# A minibinder against a bacterial riboflavin-pathway deaminase

The target was diaminohydroxyphosphoribosylaminopyrimidine deaminase, a bacterial enzyme of riboflavin biosynthesis, and the sequence used may represent a single domain of it.

Target sequence: MNDDLRWMERCLELAALAAGRTAPNPMVGAVVVRDGVLLAEGFHERAGLAHAEVSALRKLDGRAEGATLYVSLEPCCHHGRTPPCTDALLRAGVRRVVIGMIDPNPLVCGRGVAILRSAGIEVVVGVHERACRELNRVYIAGVAERGALSERATLTS

The starting binder had 66 residues: QTLAEVLREAQRLVDGAKSNREAIEKVTELQLQVGPQFHPALARVIVRLKLRVVEKEERGEPDNNQ

The two are predicted to dock like this:
């Protein structure tokens, strides 16, 4: 548990490497740890590039059997032309995922956690949560603003 | 320029800011202006400041850099 705080602080540092460069995407960092040893690190460098989890797992050829993955923001779970981050985590064989904060994006909003748990992965949420939220306060405000604009447009049309 | 010079500028920006959030904005702008070799050190400064914002909120204190 105390190690969880230390590794999440590393996720925050990794995320901050992209400060000023990711908008409208959030700043996200991820680390993969097994038996107290750091195996890989990743961060989301900017819009259009790999998510932090995928960036870290690619350094391990997509394999992290029995590891704990730390990530500052809930993994994405929606489908597109590429698999969601939750699929990458499942295929990697991680045993445990530690998340700084739930993604307030309505397309995610707890669903990533639910998918991981339903597949038997231990999921811990809220490690350094307030710091993770402060890191991405602009992103969070943007999600709230888009929701408010959409709601307003519905009422006026 | 050197790491020492970049860190000295970051400290100057922090010392001159009226709030931790203003300091974060200024150090972030510095990070965008300097080479990537300096980004890990500046990222640590940014995180330290963000943690201080959280600490002050938990204590009910204003975000003063005084």
């Amino acid at each position: 548990m105390n190690d969880d705080l230390r590794w999440m602080e590393r996720c925050l540092e990794l995320a901050a490497l992209a400060a000023g460069r990711t908008a409208p995407n959030p700043m996200v960092g991820a680390v993969v740890v097994r038996d107290g040893v750091l195996l890989a690190e990743g961060f989301h460098e900017r819009a259009g590039l790999a998510h932090a989890e995928v960036s870290a797992l690619r350094k391990l050829d997509g394999r992290a059997e029995g590891a704990t993955l730390y990530v500052s923001l809930e993994p994405c779970c929606h489908h597109g032309r590429t698999p969601p981050c939750t699929d990458a985590l499942l295929r990697a064989g991680v045993r445990r995922v530690v998340i700084g904060m739930i993604d307030p994006n309505p397309l995610v909003c707890g669903r990533g956690v639910a998918i991981l748990r339903s597949a038997g992965i231990e999921v811990v949420v809220g490690v350094h949560e307030r710091a993770c939220r402060e890191l991405n306060r602009v992103y969070i405000a943007g999600v709230a603003e888009r929701g408010a604009l959409s709601e307003r447009a519905t009422l006026t049309s | 320029q050197t790491l020492a010079e970049v860190l000295r500028e970051a400290q100057r920006l922090v010392d001159g800011a009226k709030s931790n959030r203003e300091a974060i904005e200024k150090v972030t702008e510095l990070q965008l202006q300097v080479g990537p070799q300096f980004h890990p050190a500046l990222a640590r400064v940014i995180v330290r400041l963000k943690l201080r914002v959280v600490e002050k909120e938990e204590r009910g204190e204003p975000d003063n850099n005084q």

The site on the target comprised a helix running from Glu9 to Ala18, the following loop of Ala19, Gly20 and Arg21, and a second patch containing the loop residue His128 and the helical residues Arg130, Ala131, Glu134, Leu135 and Arg137. The binder faced it with its second and third helices.

All structures were computed, and every statement about binding is a prediction drawn from a modelled interface rather than a measurement. Each mutant of the binder was made from, and compared with, the best design up to that point, called the baseline.

## The third helix and its neighbours

Introducing lysine in place of Arg21 and serine in place of Ala43 greatly lowered the binder's predicted affinity. Binder Arg21 had formed a salt bridge with target Glu134 while lying against the like-charged Arg137, and Ala43 had rested on target Ala16 and Leu17. The mutant could not be placed reliably on the target. Lysine may have altered the ion pair, or serine may have brought a hydroxyl into a nonpolar contact, but the effects could not be separated.

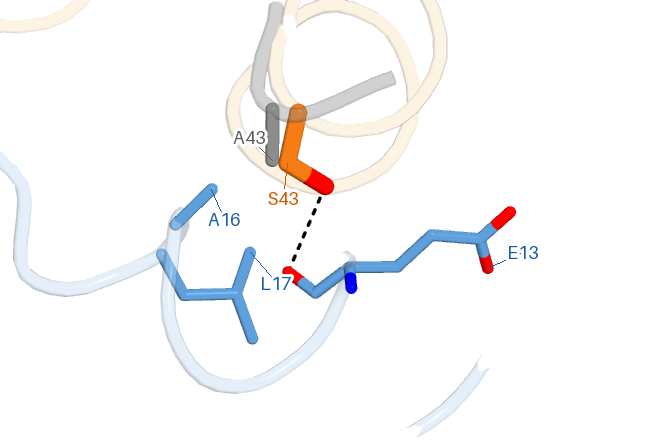
Serine in place of Ala43 near target Glu13, Ala16 and Leu17, with the old side chain gray, the new one orange and target residues blue. Throughout, dashed lines are the polar contacts of just the one model drawn; a bond that most other predictions lack is treated as absent in the text.

A mutant with isoleucine in place of Val27, phenylalanine in place of Leu51 and lysine in place of Asp63 was set against the baseline, and its predicted binding was superior. Leu51 had only grazed target Ala131, whereas phenylalanine lay against Glu9, Leu12, His128 and Ala131. Binder Ile46 also gained contact with target Ala16. Positions 27 and 63 had no lasting contact before or after, so a ring filling space between the two target patches was the likeliest explanation, although it was not tested alone. All three replacements were carried forward.

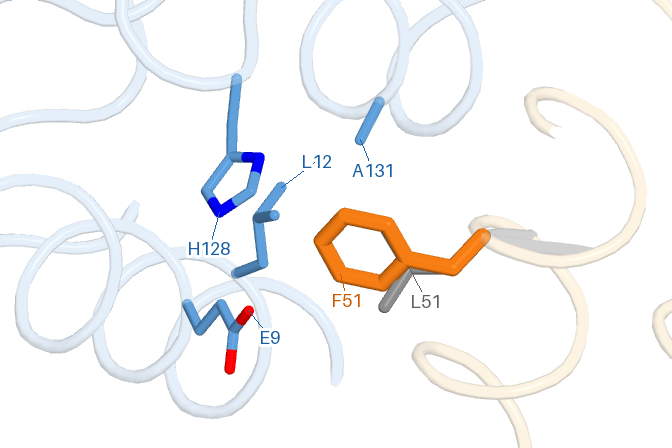
Phenylalanine in place of Leu51, with target Glu9, Leu12, His128 and Ala131.

Alanine in place of His39, together with asparagine in place of Glu58, severely compromised predicted affinity. His39 had lightly touched target Leu17 and Arg21, while Glu58 had lain against target Arg130 and formed a salt bridge with it. Neutral asparagine cannot form that ion pair, but with no dependable model of the complex, either replacement could have been responsible.

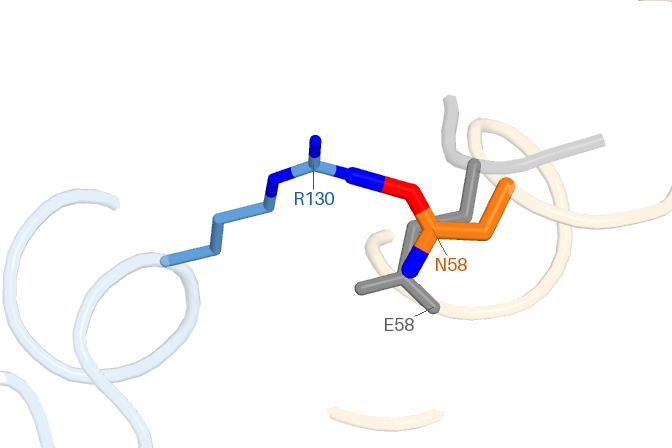
Asparagine in place of Glu58, with target Arg130.

With valine in place of Ala43, tryptophan in place of Val47 and tyrosine in place of Phe51, the modelled interaction lost much of its strength. These positions had covered the target's first helix, with Val47 against Leu12 and Glu13. No convincing binding mode emerged, perhaps because three larger side chains crowded a close-fitting surface.

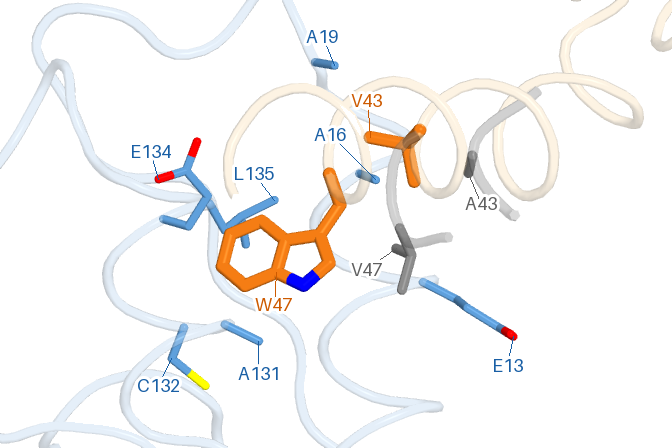
Valine in place of Ala43 and tryptophan in place of Val47, laid onto the baseline's pose near target Glu13, Ala16, Ala131 and Leu135.

## Around the target's loop and first helix

In the presence of glutamine in place of Glu22 and valine in place of Thr28, predicted binding appeared enhanced. Position 22 made no persistent contact in either form, and position 28 lay against target Ala19 in both, so the contacts did not explain the gain. Valine resembles threonine with a methyl group where the hydroxyl was, which may have suited the nonpolar alanine. Both replacements joined the baseline.

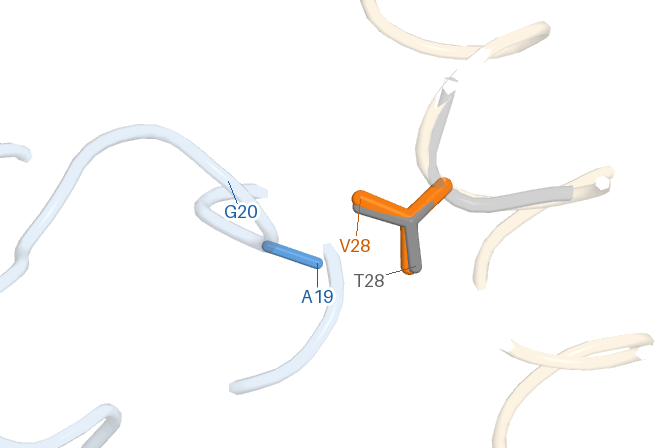
Valine in place of Thr28, with target Ala19 and Gly20.

Within the binder, phenylalanine in place of Pro40 and glutamate in place of Ala43 sharply decreased predicted affinity. Pro40 had rested on target Leu17, and Ala43 on Ala16 and Leu17. The mutant found no credible position on the target. A bulky ring and a charged group were both plausible misfits in this compact, nonpolar contact.

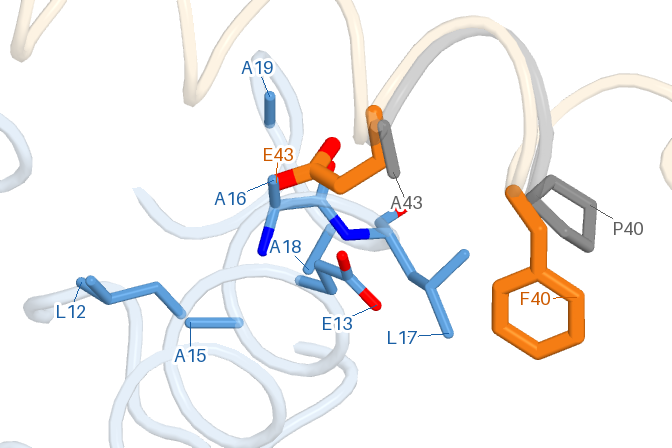
Phenylalanine in place of Pro40 and glutamate in place of Ala43, laid onto the baseline's pose near target Glu13, Ala16 and Leu17.

## Between the target's two helices

Introducing tyrosine in place of Phe51, this time alone, lowered predicted affinity. Tyrosine stayed against target His128 and Ala131 and added a hydrogen bond to His128, but lost the packing on Glu9 and Leu12. Accommodating the hydroxyl may have drawn the ring away from the first helix, at a cost the new bond did not repay. Phenylalanine was retained.

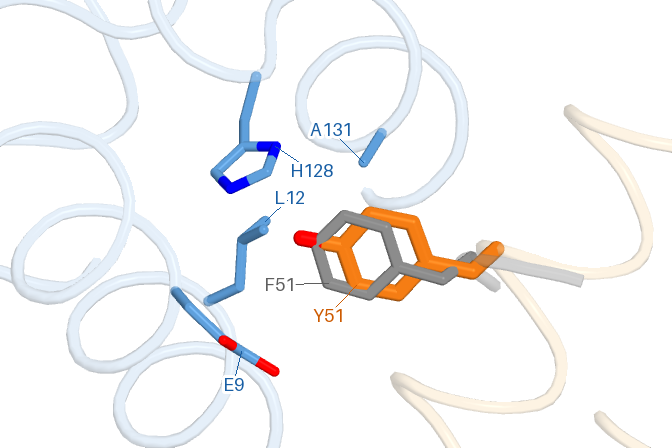
Tyrosine in place of Phe51, with target Glu9, Leu12, His128 and Ala131.

A mutant carrying lysine in place of Arg21, glutamine in place of Arg44 and methionine in place of Phe51 was predicted to bind far less well than the baseline. It changed the binder's partners for target Glu134 and Glu13 and removed the ring spanning the two patches. Its placement was too uncertain to reveal new contacts. Lysine at position 21 had now featured in two large losses, though never alone.

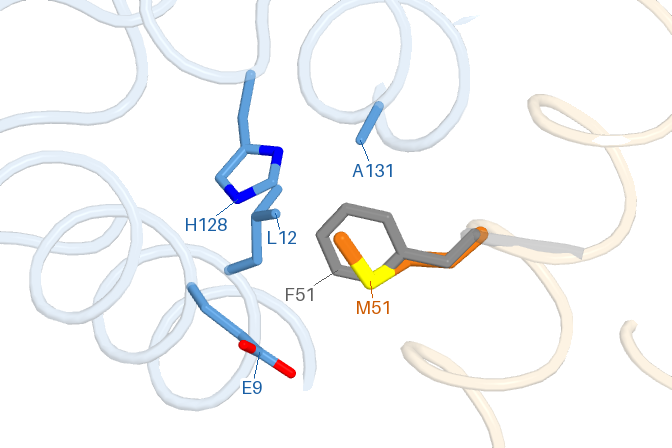
Methionine in place of Phe51, with target Glu9, Leu12, His128 and Ala131.

Phenylalanine in place of Ile46, with aspartate in place of both Glu57 and Glu58, badly compromised predicted affinity. Ile46 had touched target Ala16, Glu57 had sat near the like-charged Glu134, and Glu58 had paired with Arg130. The complex could not be modelled with confidence. The ring may have been too large, or aspartate too short to reach the arginine.

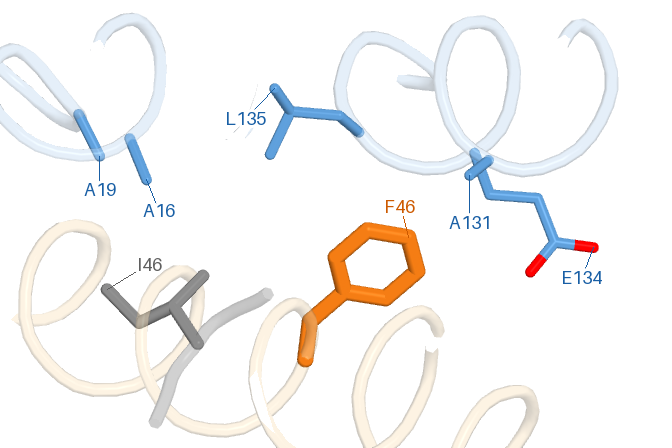
Phenylalanine in place of Ile46, with target Ala16, Ala19, Ala131, Glu134 and Leu135.

With isoleucine in place of Val53, the modelled interaction gained strength over the baseline. Both side chains lay against target Glu134, so no new partner accounted for the gain. The extra carbon may have covered the glutamate's hydrocarbon stem more fully. Ile53 was carried forward.

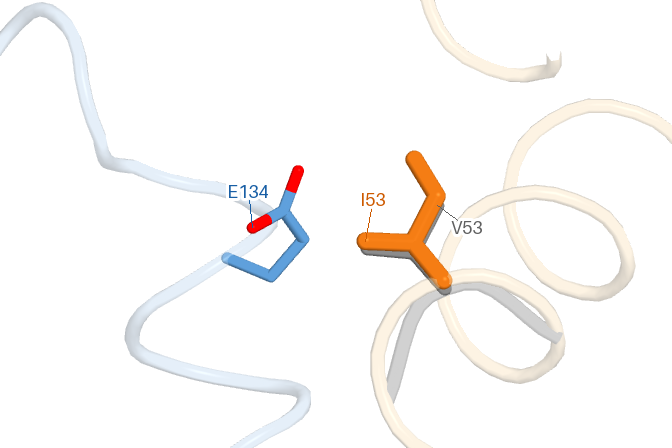
Isoleucine in place of Val53, with target Glu134.

## The edges of the site

In the presence of glycine in place of both Leu32 and Ala43, and arginine in place of Glu58, predicted binding appeared greatly diminished. The glycines removed side chains that had met target Gly20, Arg21, Ala16 and Leu17, and glycine also tends to destabilize helices. Arginine put a positive charge where the partner of target Arg130 had been. Any of these could explain why no reliable complex was obtained.

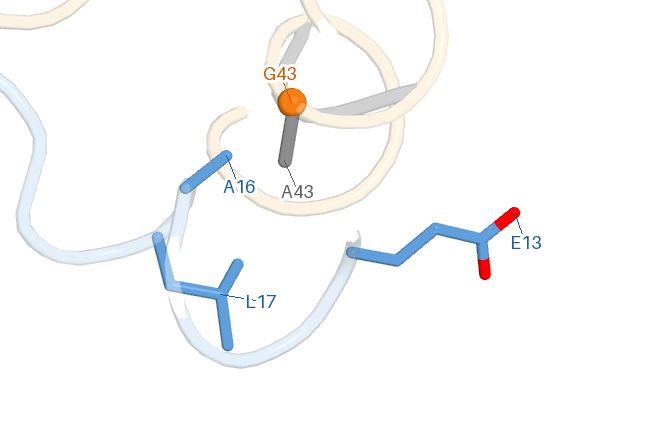
Glycine in place of Ala43, laid onto the baseline's pose near target Glu13, Ala16 and Leu17.

Within the binder, glutamate in place of Gln31 was enough to decrease predicted affinity drastically, leaving no trustworthy binding mode. Gln31 had hydrogen-bonded to the backbone of target Ala16 and Leu17, near the end of their helix. Carbonyl oxygens at a helix end are available to accept hydrogen bonds, which glutamine's amide can donate. Glutamate has almost the same shape but, when ionized, cannot donate, and its charge was probably repelled.

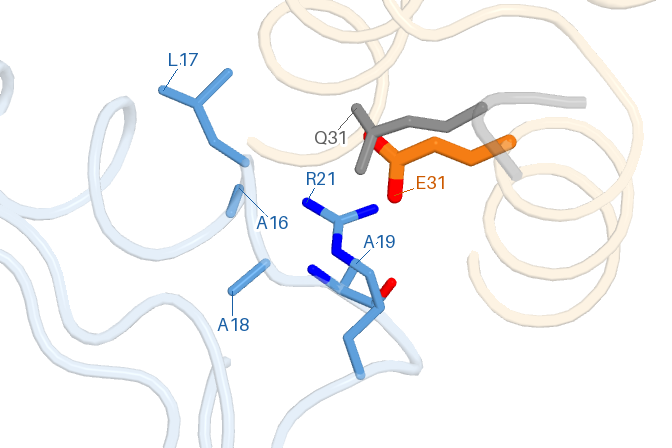
Glutamate in place of Gln31, with target Ala16, Leu17, Ala18, Ala19 and Arg21.

Introducing serine in place of His39 lowered predicted affinity. Serine, like histidine, only brushed target Leu17 and Arg21, but binder Gln31 lost its hydrogen bond to the Leu17 backbone. Histidine may therefore have helped indirectly, by holding the neighbouring glutamine in position.

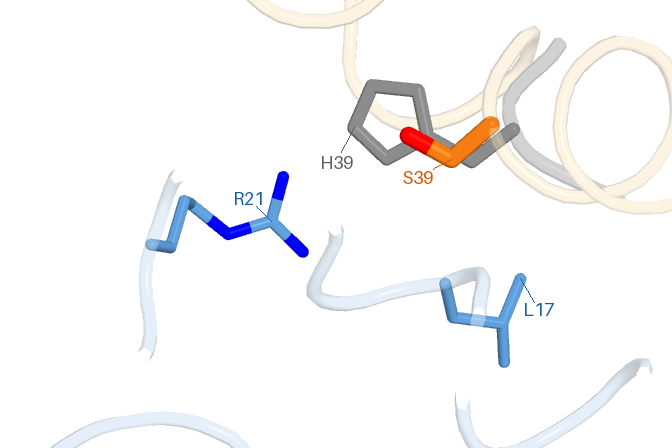
Serine in place of His39, with target Leu17 and Arg21.

## Across both patches of the target

The mutant with arginine in place of Lys50 was compared with the baseline, and its predicted binding was about the same. Arginine preserved lysine's hydrogen bond to the backbone of target Glu134 and its packing on Glu134 and Leu135, and added a salt bridge to Glu134. The ion pair may have done little more than repay the cost of taking water from the charged groups. The baseline kept Lys50.

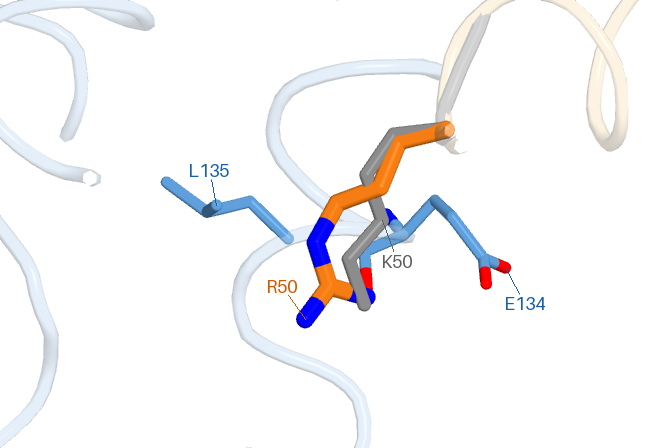
Arginine in place of Lys50, with target Glu134 and Leu135.

Threonine in place of Val28 and phenylalanine in place of Leu32 heavily compromised predicted affinity. Threonine still met target Ala19, and phenylalanine still met Gly20 and Arg21, so the contacts offered no explanation. Threonine reversed part of an earlier gain, and the rigid ring may have fitted the loop poorly, but neither was isolated.

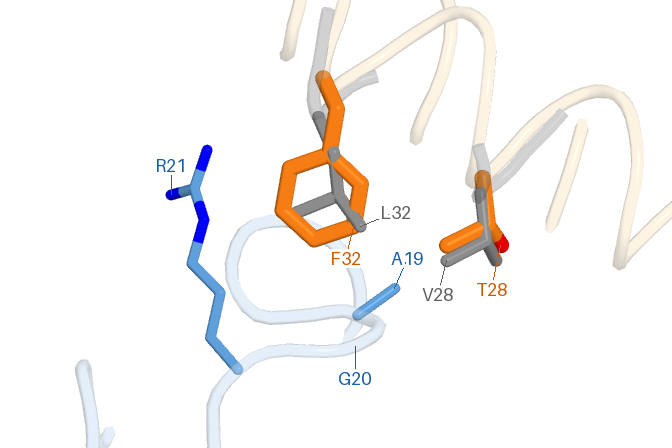
Threonine in place of Val28 and phenylalanine in place of Leu32, with target Ala19, Gly20 and Arg21.

With tyrosine in place of Phe51 and leucine in place of both Val54 and Glu58, the modelled interaction became far weaker, and the binder's position was left in doubt. Val54 had lain against target Arg130 and Glu134, and Glu58 had formed a salt bridge with Arg130. Tyrosine alone had cost less, suggesting that added bulk at position 54 or lost charge at position 58 deepened the loss.

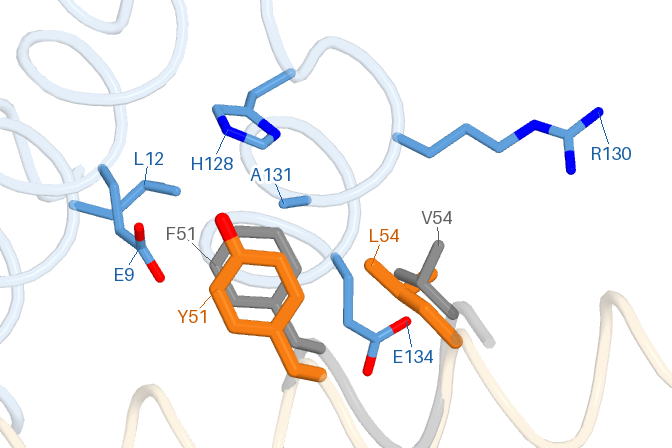
Tyrosine in place of Phe51 and leucine in place of Val54, with target Leu12, His128, Arg130, Ala131 and Glu134.

In the presence of valine in place of Lys50, predicted binding appeared enhanced. Valine gave up the hydrogen bond to the backbone of target Glu134, kept the packing on Glu134 and Leu135, and also met Ala131. Since arginine's extra salt bridge had brought no clear benefit, this spot seemed to reward compact nonpolar contact more than polar bonding. Val50 was kept.

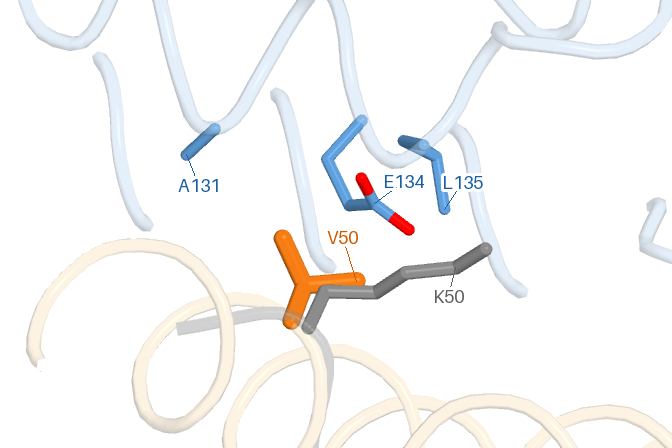
Valine in place of Lys50, with target Ala131, Glu134 and Leu135.

## What the target favors

This last mutant was the best design overall, with a confidently modelled interface and far better predicted binding than the start. It carried Gln22, Ile27, Val28, Val50, Phe51, Ile53 and Lys63.

Final sequence: QTLAEVLREAQRLVDGAKSNRQAIEKIVELQLQVGPQFHPALARVIVRLVFRIVEKEERGEPKNNQ

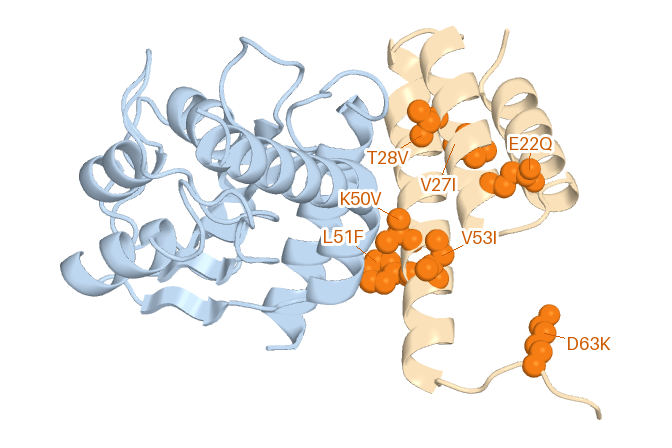
The final complex, with the target pale blue, the binder pale orange and side chains that differ from the start shown as orange spheres.

The predictions favored a largely nonpolar face on the binder's third helix: phenylalanine at 51 spanning target Leu12 and His128, valine at 50 against Ala131 and Leu135, and isoleucine at 53 against Glu134. On the second helix, they favored a neutral hydrogen-bond donor, Gln31, for the backbone of target Ala16 and Leu17, apparently supported by binder His39.

Evidence for other positions came only from combined replacements. It favored keeping the binder's compact Pro40, Ala43, Ile46, Val47 and Val54, along with Val28 and Leu32 against the target's loop. It also favored binder Arg21 opposite target Glu134 and binder Glu58 beside target Arg130, although the latter pair only packed together in the final model.

The predictions argued most directly against glutamate at binder position 31, serine at 39 and tyrosine at 51, and more tentatively against extra bulk over the target's first helix and loop. At positions 50 and 51, close nonpolar packing was favored over an added polar bond.